A site that mixes small hydrophobic patches with exposed charges asks a binder to cover nonpolar surface without stranding the charged groups beside it. The copper chaperone CopZ, from unclassified Chloroflexota, posed this problem for an antibody Fv. All structures and binding outcomes here were predicted computationally, and none was measured in an assay.

Target sequence: MSATSPTEETVRFPVRGMTCGSCVNRIMRAVGRIDGVTKVRVDLVGETTTVRREPALVSNAVLAAAVAEAGYDADLDAAEVIARGVDRSLLDRILGRS

Starting Fv: VH: QVQLVQSGAEVKKPGSSVKVSCKASGGSLRFSPISWVRQAPGQGLEWMGWILPVSGKTNYAQKFQGRVIITADESSNTAYMELNSLKSEDTAVYYCAKPHRESDEAGEYRPYNSGLIWGQGTMVTVSS VL: DIVLTQTPLSLPVSLGDQASISCRSSQSLVDSDGDNNLHWYLQKPGQSPKLLIYKASNRASGVPDRFSGSGSGTDFTLKISRVEAEDLGVYFCSQSDPAIIYTFGAGTKLELK

Predicted complex (target, then binder):
């Protein structure tokens, strides 16, 4: 097993104001420019953004600031951590994702 | 393309302090950790620490804890490194550096660091 | 902390030679996406380092194809198929930790015989 980041987290949170496909690109770029972000997924229909991040660099406040600067409203009070830095194959089996 | 331009060379006496600036153009420093790395004559590269300008959070290498202060001014897009209580062994070229980020274009955006963008370096000479 | 060990420290060559430089890491450099976070730089006298190879094997923009990187995990190699005068200088490997702590190899001086 190769080394993993034990502190890396995947967080999902609602984002208001996403009404079109160009919103997806704006949010992805705004969040992706933050150093310590390693994956961004925007769900236009579900009105959420999912971010894999290093929490030492990328707090919820930093995420909120980046989304706000792009013109959208991130509800980080409703954020949930959906994965932590563990062996992804083991985590997938635990969560029933394999 | 982001460019990092540093302040000019300095000659300092032992016991004094130096503050080196690093101004970015062509892009914002706001969401990037800005690192300082030094290189003594004939020696390798030594990471000193970074600042994340958006939050002001810093991380210093243990060797420099207590002597280095890294700051950033977002309005001028400039980072600073101050090294206190200078000794002759602090004679070095001091570089600022920031990650260059890229991403693949698949349906999931996956940014990654593609190495460092470096300033031109600032020679600091500490002599009596 | 991660330690990067480069060999050789000095590599005398003739123009047109092949050159090979090794970098070994005390820990695996593979991230959660399977990418190797190992980068190669060239530093010419009086200049800052310039990026050559990122993520073990990807050439940076403008870098000639005579430069190639390979390896994974802990063992990495930079190769130059035909050394030119502009390639002379010091080559460093570097890694970036997820917490943005940078480690550098000691360098390999590529110089004329």
């Amino acid at each position: 097993m190769s080394a993993t980041s034990p502190t890396e987290e995947t967080v999902r949170f609602p984002v208001r104001g996403m009404t079109c496909g160009s919103c997806v690109n704006r949010i992805m770029r705004a969040v992706g420019r933050i150093d310590g972000v390693t994956k961004v997924r925007v769900d236009l229909v579900g009105e959420t953004t999912t971010v894999r991040r290093e929490p030492a660099l990328v707090s919820n406040a930093v995420l909120a600031a980046a989304v706000a600067e792009a013109g959208y409203d991130a509800d980080l009070d409703a954020a949930e951590v959906i994965a932590r830095g563990v062996d992804r194959s083991l985590l997938d089996r635990i969560l029933g994702r394999s | 393309q982001v460019q990092l331009v540093q302040s000019g060379a300095e000659v300092k006496k032992p016991g004094s302090s130096v503050k080196v600036s690093c101004k970015a153009s062509g892009g914002s420093l706001r969401f990037s950790p800005i690192s300082w790395v030094r290189q003594a004559p004939g020696q390798g590269l030594e990471w000193m620490g970074w600042i994340l300008p958006v939050s002001g959070k810093t991380n210093y290498a243990q060797k420099f804890q207590g002597r280095v202060i890294i700051t950033a001014d977002e309005s001028s897009n400039t980072a600073y490194m101050e090294l206190n209580s200078l000794k002759s062994e602090d004679t070095a070229v001091y570089y600022c550096a920031k990650p260059h980020r890229e991403s693949d274009e698949a349906g999931e955006y996956r940014p990654y660091n593609s190495g460092l963008i470096w300033g031109q370096g600032t020679m600091v000479t500490v002599s009596s | 902390d991660i330690v990067l060990t480069q060999t050789p420290l000095s590599l005398p060559v003739s123009l047109g030679d092949q050159a090979s430089i090794s970098c070994r890491s005390s820990q695996s450099l593979v991230d959660s996406d399977g990418d190797n976070n190992l980068h190669w730089y060239l530093q010419k006298p009086g200049q800052s380092p310039k990026l050559l190879i990122y993520k073990a094997s990807n050439r940076a923009s403008g870098v000639p194809d005579r430069f190639s990187g390979s390896g994974s995990g802990t063992d990495f190699t930079l190769k130059i198929s035909r050394v030119e005068a502009e390639d002379l200088g010091v080559y460093f490997c570097s890694q970036s930790d997820p917490a943005i702590i940078y480690t550098f190899g000691a360098g390999t001086k590529l110089e004329l015989k």

Binder residues carry HC (heavy chain) or LC (light chain), and unprefixed residues belong to CopZ. Numbering is sequential along each chain and follows no antibody scheme. A script chose the substitutions, and each mutant was built on and compared with the best design so far, called the reference.

The first mutant paired HC Arg101His with LC Asp33Gly. The CDR-H3 arginine had formed a salt bridge with Asp35, hydrogen-bonded to the Gly32 and Val37 backbones and lain along Arg33 to Asp35, while the CDR-L1 aspartate had paired with Arg52. The result was a large loss of predicted affinity. No reliable binding mode emerged, plausibly because both charge pairs were gone.

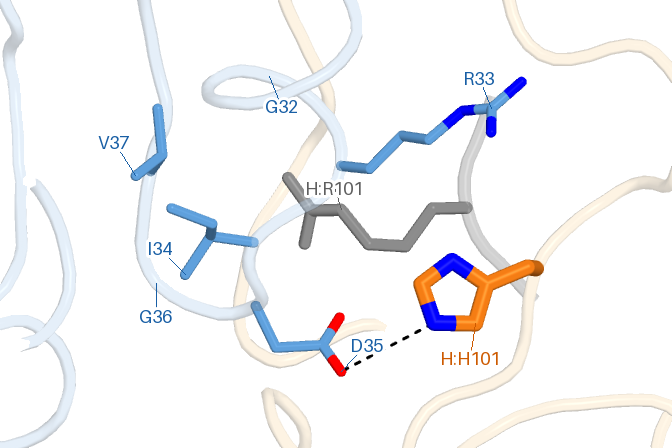
HC Arg101His near Gly32, Asp35 and Val37, with the old side chain gray, the new one orange and target residues blue. These views use one predicted model apiece and draw its polar contacts as dashes; some don't hold up in repeat predictions, and the text doesn't count them.

HC Leu52Phe changed a CDR-H2 residue that had only grazed Leu57. The computed verdict was stabilizing for binding, and this mutant became the reference. The ring rested against Leu57, and HC Tyr109 picked up Arg29. The larger side chain probably filled space that leucine had left open.

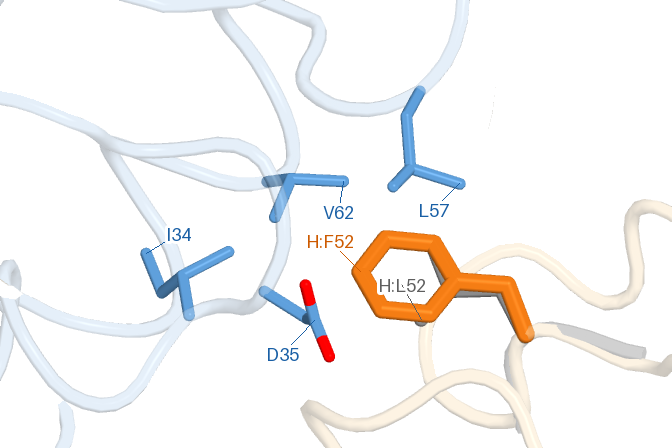
HC Leu52Phe with Ile34, Asp35, Leu57 and Val62.

HC Phe52Leu, at that Leu57 contact, came with HC Arg110Phe in CDR-H3, where arginine had touched Lys39 and sat near the like charges of Lys39 and Arg52. The pair seemed to leave predicted affinity much lower, and the Fv could not be placed with confidence. Since the starting design had docked with leucine at HC 52, the new phenylalanine was the likelier cause, despite removing an apparent repulsion.

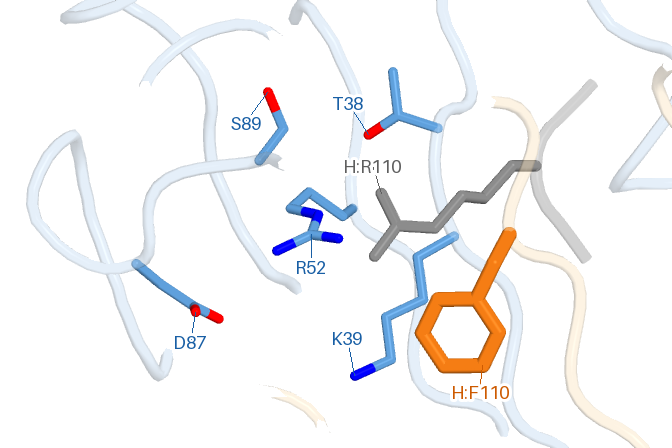
HC Arg110Phe with Thr38, Lys39 and Arg52.

In CDR-L3, LC Pro98Ser and LC Ile100Phe replaced residues lying against Ser5 and Leu57, respectively. According to the structural model, they greatly increased binding, and both were carried forward. The serine hydrogen-bonded to Glu54, and the phenylalanine covered Asp35, Gly36 and Leu57. The Fv shifted, so that HC Ser32 bonded to Asp35 and HC Lys57 leaned on Ala56, while HC Arg101 gave up some packing and its Val37 bond. Broader coverage and the new hydrogen bonds may both have helped.

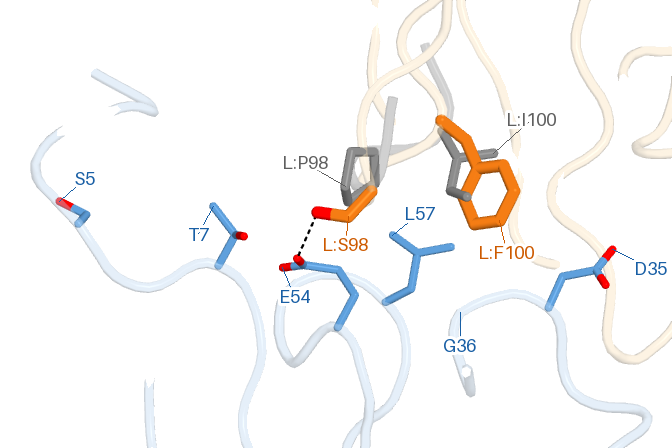
LC Pro98Ser and LC Ile100Phe with Ser5, Asp35, Gly36, Glu54 and Leu57.

LC Phe100Gly removed the ring over Asp35, Gly36 and Leu57. Predicted affinity fell steeply. Glycine scarcely reached Leu57, and LC Ser98 lost its bond to Glu54. New packing by HC Phe31, HC Trp50 and HC Phe52 did not compensate, suggesting that the ring both covered the target and steadied its own loop.

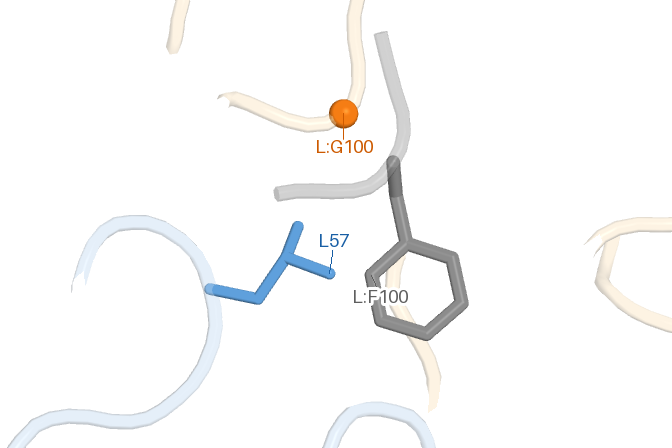
LC Phe100Gly beside Leu57, with the old binder laid onto the new pose.

HC Ser32Tyr replaced the CDR-H1 serine that had hydrogen-bonded to Asp35. It was computed to be strongly destabilizing for binding, and no dependable complex formed. Tyrosine was probably too bulky to put its hydroxyl where serine's had been.

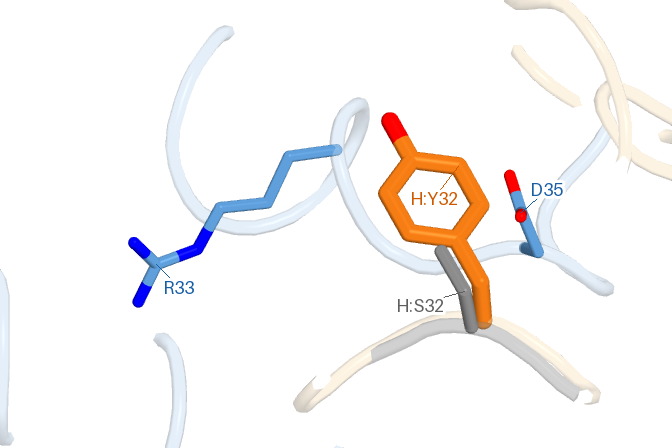
HC Ser32Tyr with Arg33 and Asp35.

HC Ser32Gly altered the same Asp35 partner, alongside LC Gly34Phe at a position that had brushed Arg88. These appeared to leave modelled affinity far lower, with no settled docking. Both replacements of HC Ser32 were consistent with a need for a small hydrogen-bonding side chain, although here the added LC bulk could also have been responsible.

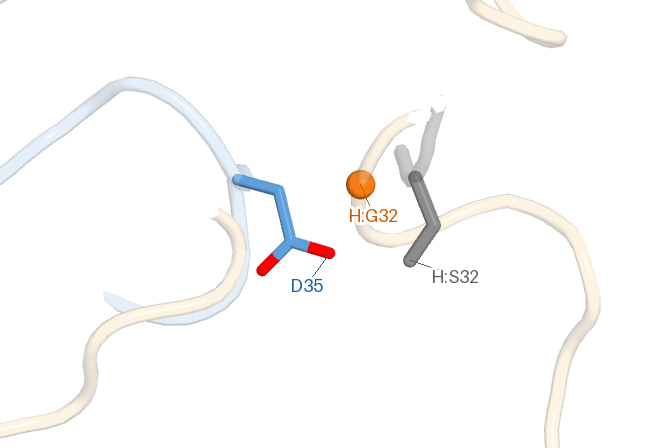
HC Ser32Gly beside Asp35.

HC Arg30Thr and HC Asp104Ser replaced residues that had formed salt bridges with Glu69 and Arg29, respectively. In the structural model, binding decreased. Neither new residue kept a steady contact, though HC Tyr109 gained a backbone hydrogen bond with Val40. The lost charge pairs were the likely cost, in unknown shares.

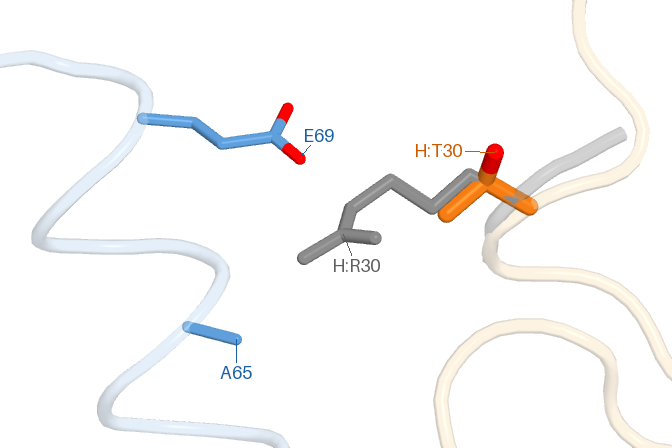
HC Arg30Thr with Ala65 and Glu69.

HC Phe52Leu and LC Ser98Pro restored starting residues where phenylalanine had by now touched Leu57, Val58 and Val62, and serine had bonded to Glu54. A large loss of predicted affinity followed. Leucine reached only Leu57, proline returned to Ser5, and HC Phe31 lost Arg33, although LC Ser32 gained a bond to Arg52. LC Phe100 apparently needed support from one or both of the replaced residues.

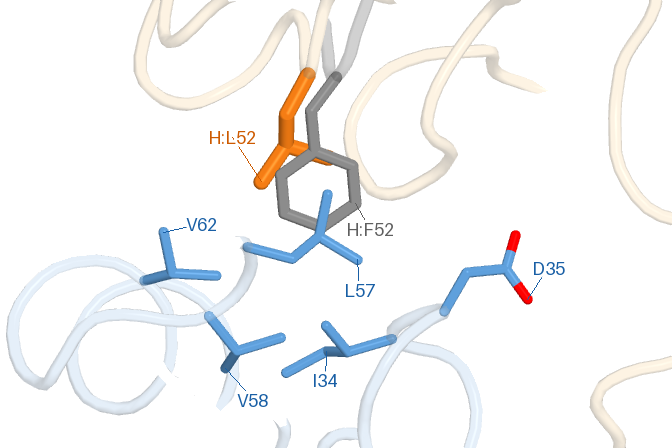
HC Phe52Leu with Leu57, Val58 and Val62.

HC Ser55Arg changed a residue at the fringe of Val62, and HC Arg101Ser one that had engaged the Gly32 backbone, Arg33 and Asp35. The computed verdict was strongly destabilizing for binding. The Fv's placement became uncertain, perhaps because serine could not balance the charge of Asp35, or because the new arginine crowded the helix at Val62.

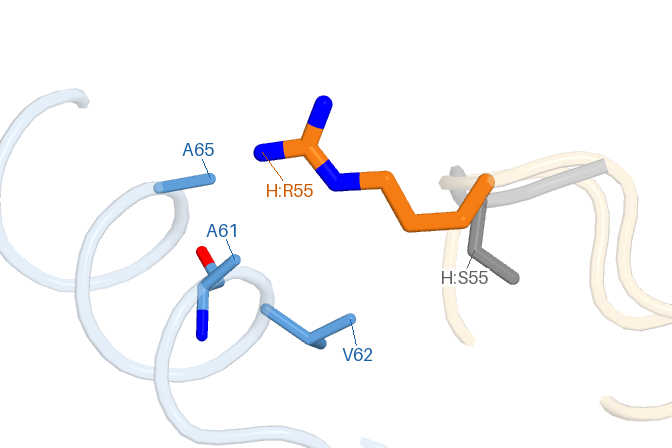
HC Ser55Arg with Ala61, Val62 and Ala65.

HC Gly107Asp, at a glancing contact with Met28, accompanied LC Asp31Val, at a position with no steady partner. Predicted affinity seemed to stay about where it was, and the reference was kept. Neither position engaged the target further, which may explain the tolerance. Nearby, HC Glu108 gained bonds to Val40 and Arg41 and HC Arg110 to Gly32, while HC Tyr109 slipped off Gly32.

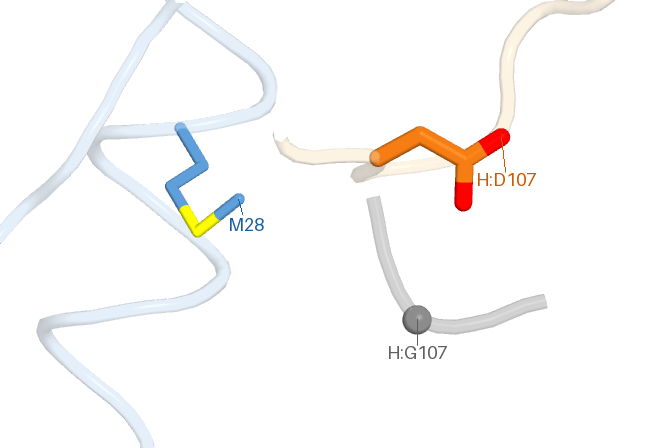
HC Gly107Asp beside Met28, with the old binder laid onto the new pose.

HC Arg30Lys and HC Trp50Ile replaced the salt-bridge partner of Glu69 and a ring resting on Leu57. According to the structural model, binding decreased sharply, and no trustworthy arrangement was found. Lysine kept the charge, and the earlier mutant with threonine there had suffered less, so suspicion fell mainly on losing the broad tryptophan face.

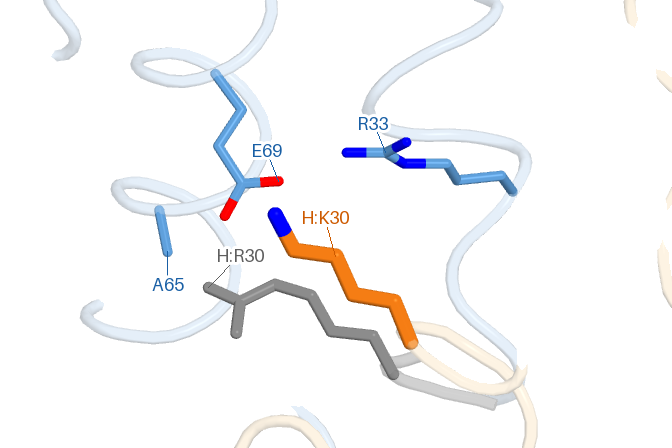
HC Arg30Lys with Arg33, Ala65 and Glu69.

HC Arg110Ser changed a residue with no steady contact in this reference, while LC Asp33Trp replaced the salt-bridge partner of Arg52. Predicted affinity dropped heavily. The Fv shifted, with tryptophan against Thr38 and Arg52, serine just reaching Thr38, and HC Arg101 bonding to the Ile34 backbone. Packing may have been a poor substitute for the charge pair, or the arginine at HC 110 had a role that its contacts did not reveal.

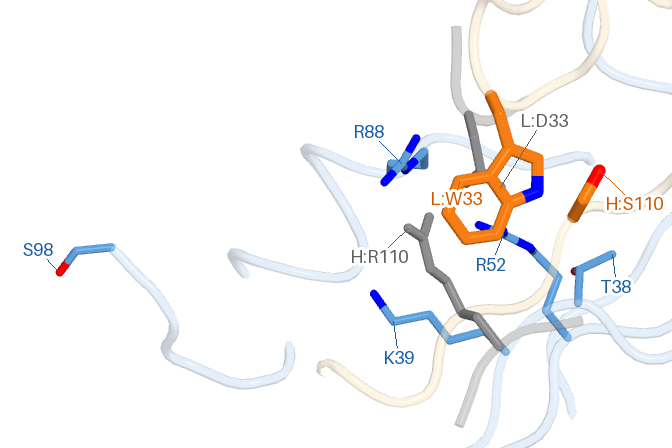
LC Asp33Trp and HC Arg110Ser with Thr38, Lys39 and Arg52.

HC Phe31Asp came with LC Ser98Leu. The phenylalanine had nestled among Arg33, Ile34, Val62, Ala66 and Glu69, its backbone bonded to that of Asp35, and the serine had bonded to Glu54. The pair was computed to be severely destabilizing for binding and gave no credible complex. A carboxylate probably suited that largely nonpolar pocket beside Glu69 poorly, and leucine offered Glu54 no hydroxyl.

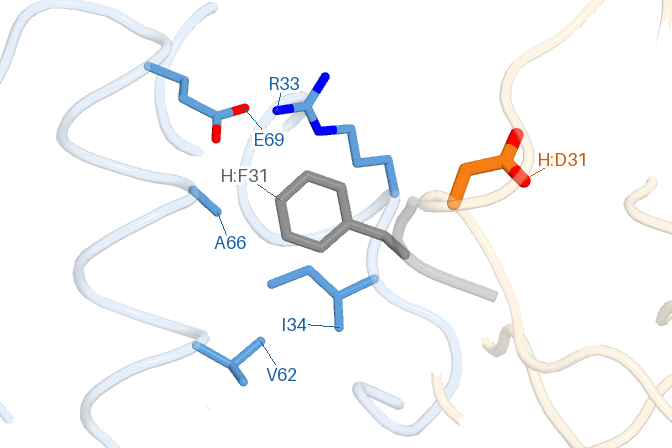
HC Phe31Asp with Arg33, Ile34, Val62, Ala66 and Glu69.

HC Arg101Lys changed the residue engaging Gly32, Arg33 and Asp35, and HC Glu105Tyr one with no steady partner. They seemed to leave predicted affinity higher, and both were kept. Lysine preserved the arginine's interactions, while the new tyrosine found no lasting contact. HC Tyr109 gained packing against Met28 and Val40 and a backbone bond with Val40, whereas HC Lys57 lost its packing against Ala56 and LC Ser32 left Val86. CDR-H3 may have settled more favorably, but neither substitution's own contacts explained the gain.

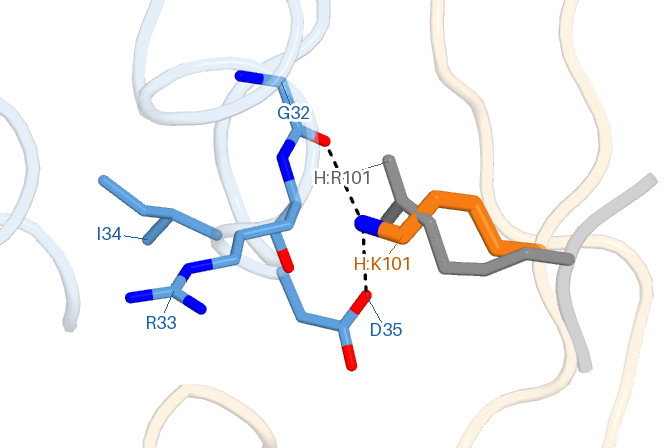
HC Arg101Lys with Gly32, Arg33, Ile34 and Asp35.

That mutant was the best design overall, with far better predicted binding than the start and a confidently modelled interface. It carried HC Leu52Phe, HC Arg101Lys, HC Glu105Tyr, LC Pro98Ser and LC Ile100Phe.

Final Fv: VH: QVQLVQSGAEVKKPGSSVKVSCKASGGSLRFSPISWVRQAPGQGLEWMGWIFPVSGKTNYAQKFQGRVIITADESSNTAYMELNSLKSEDTAVYYCAKPHKESDYAGEYRPYNSGLIWGQGTMVTVSS VL: DIVLTQTPLSLPVSLGDQASISCRSSQSLVDSDGDNNLHWYLQKPGQSPKLLIYKASNRASGVPDRFSGSGSGTDFTLKISRVEAEDLGVYFCSQSDSAFIYTFGAGTKLELK

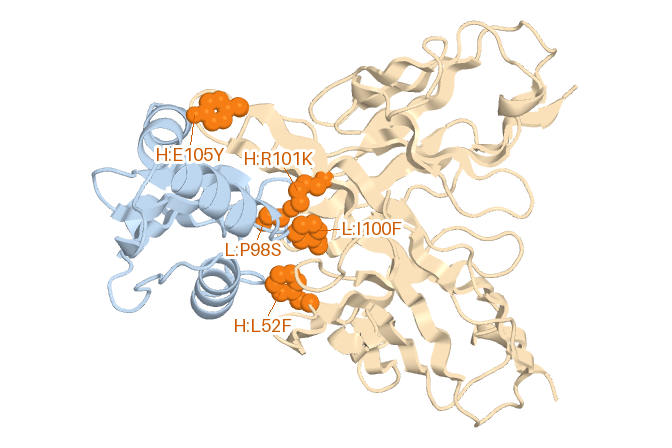
The whole final complex, with CopZ pale blue, the Fv pale orange and side chains that differ from the start as orange spheres.

The predictions favored aromatic cover around Leu57 and Val62. Single substitutions supported phenylalanine at HC 52 and LC 100, and paired ones pointed to keeping HC Phe31 and HC Trp50. Around Asp35, they favored a small hydroxyl at HC 32 and a long, positive side chain at HC 101. The preferred designs also matched Glu69 with HC Arg30, Arg52 with LC Asp33 and Glu54 with LC Ser98, though these were only varied in combination. The changes to avoid, by these predictions, were shrinking or charging the aromatic contacts, adding bulk at HC 32, removing salt-bridge partners, and replacing HC Arg110 merely because it looked repelled or idle.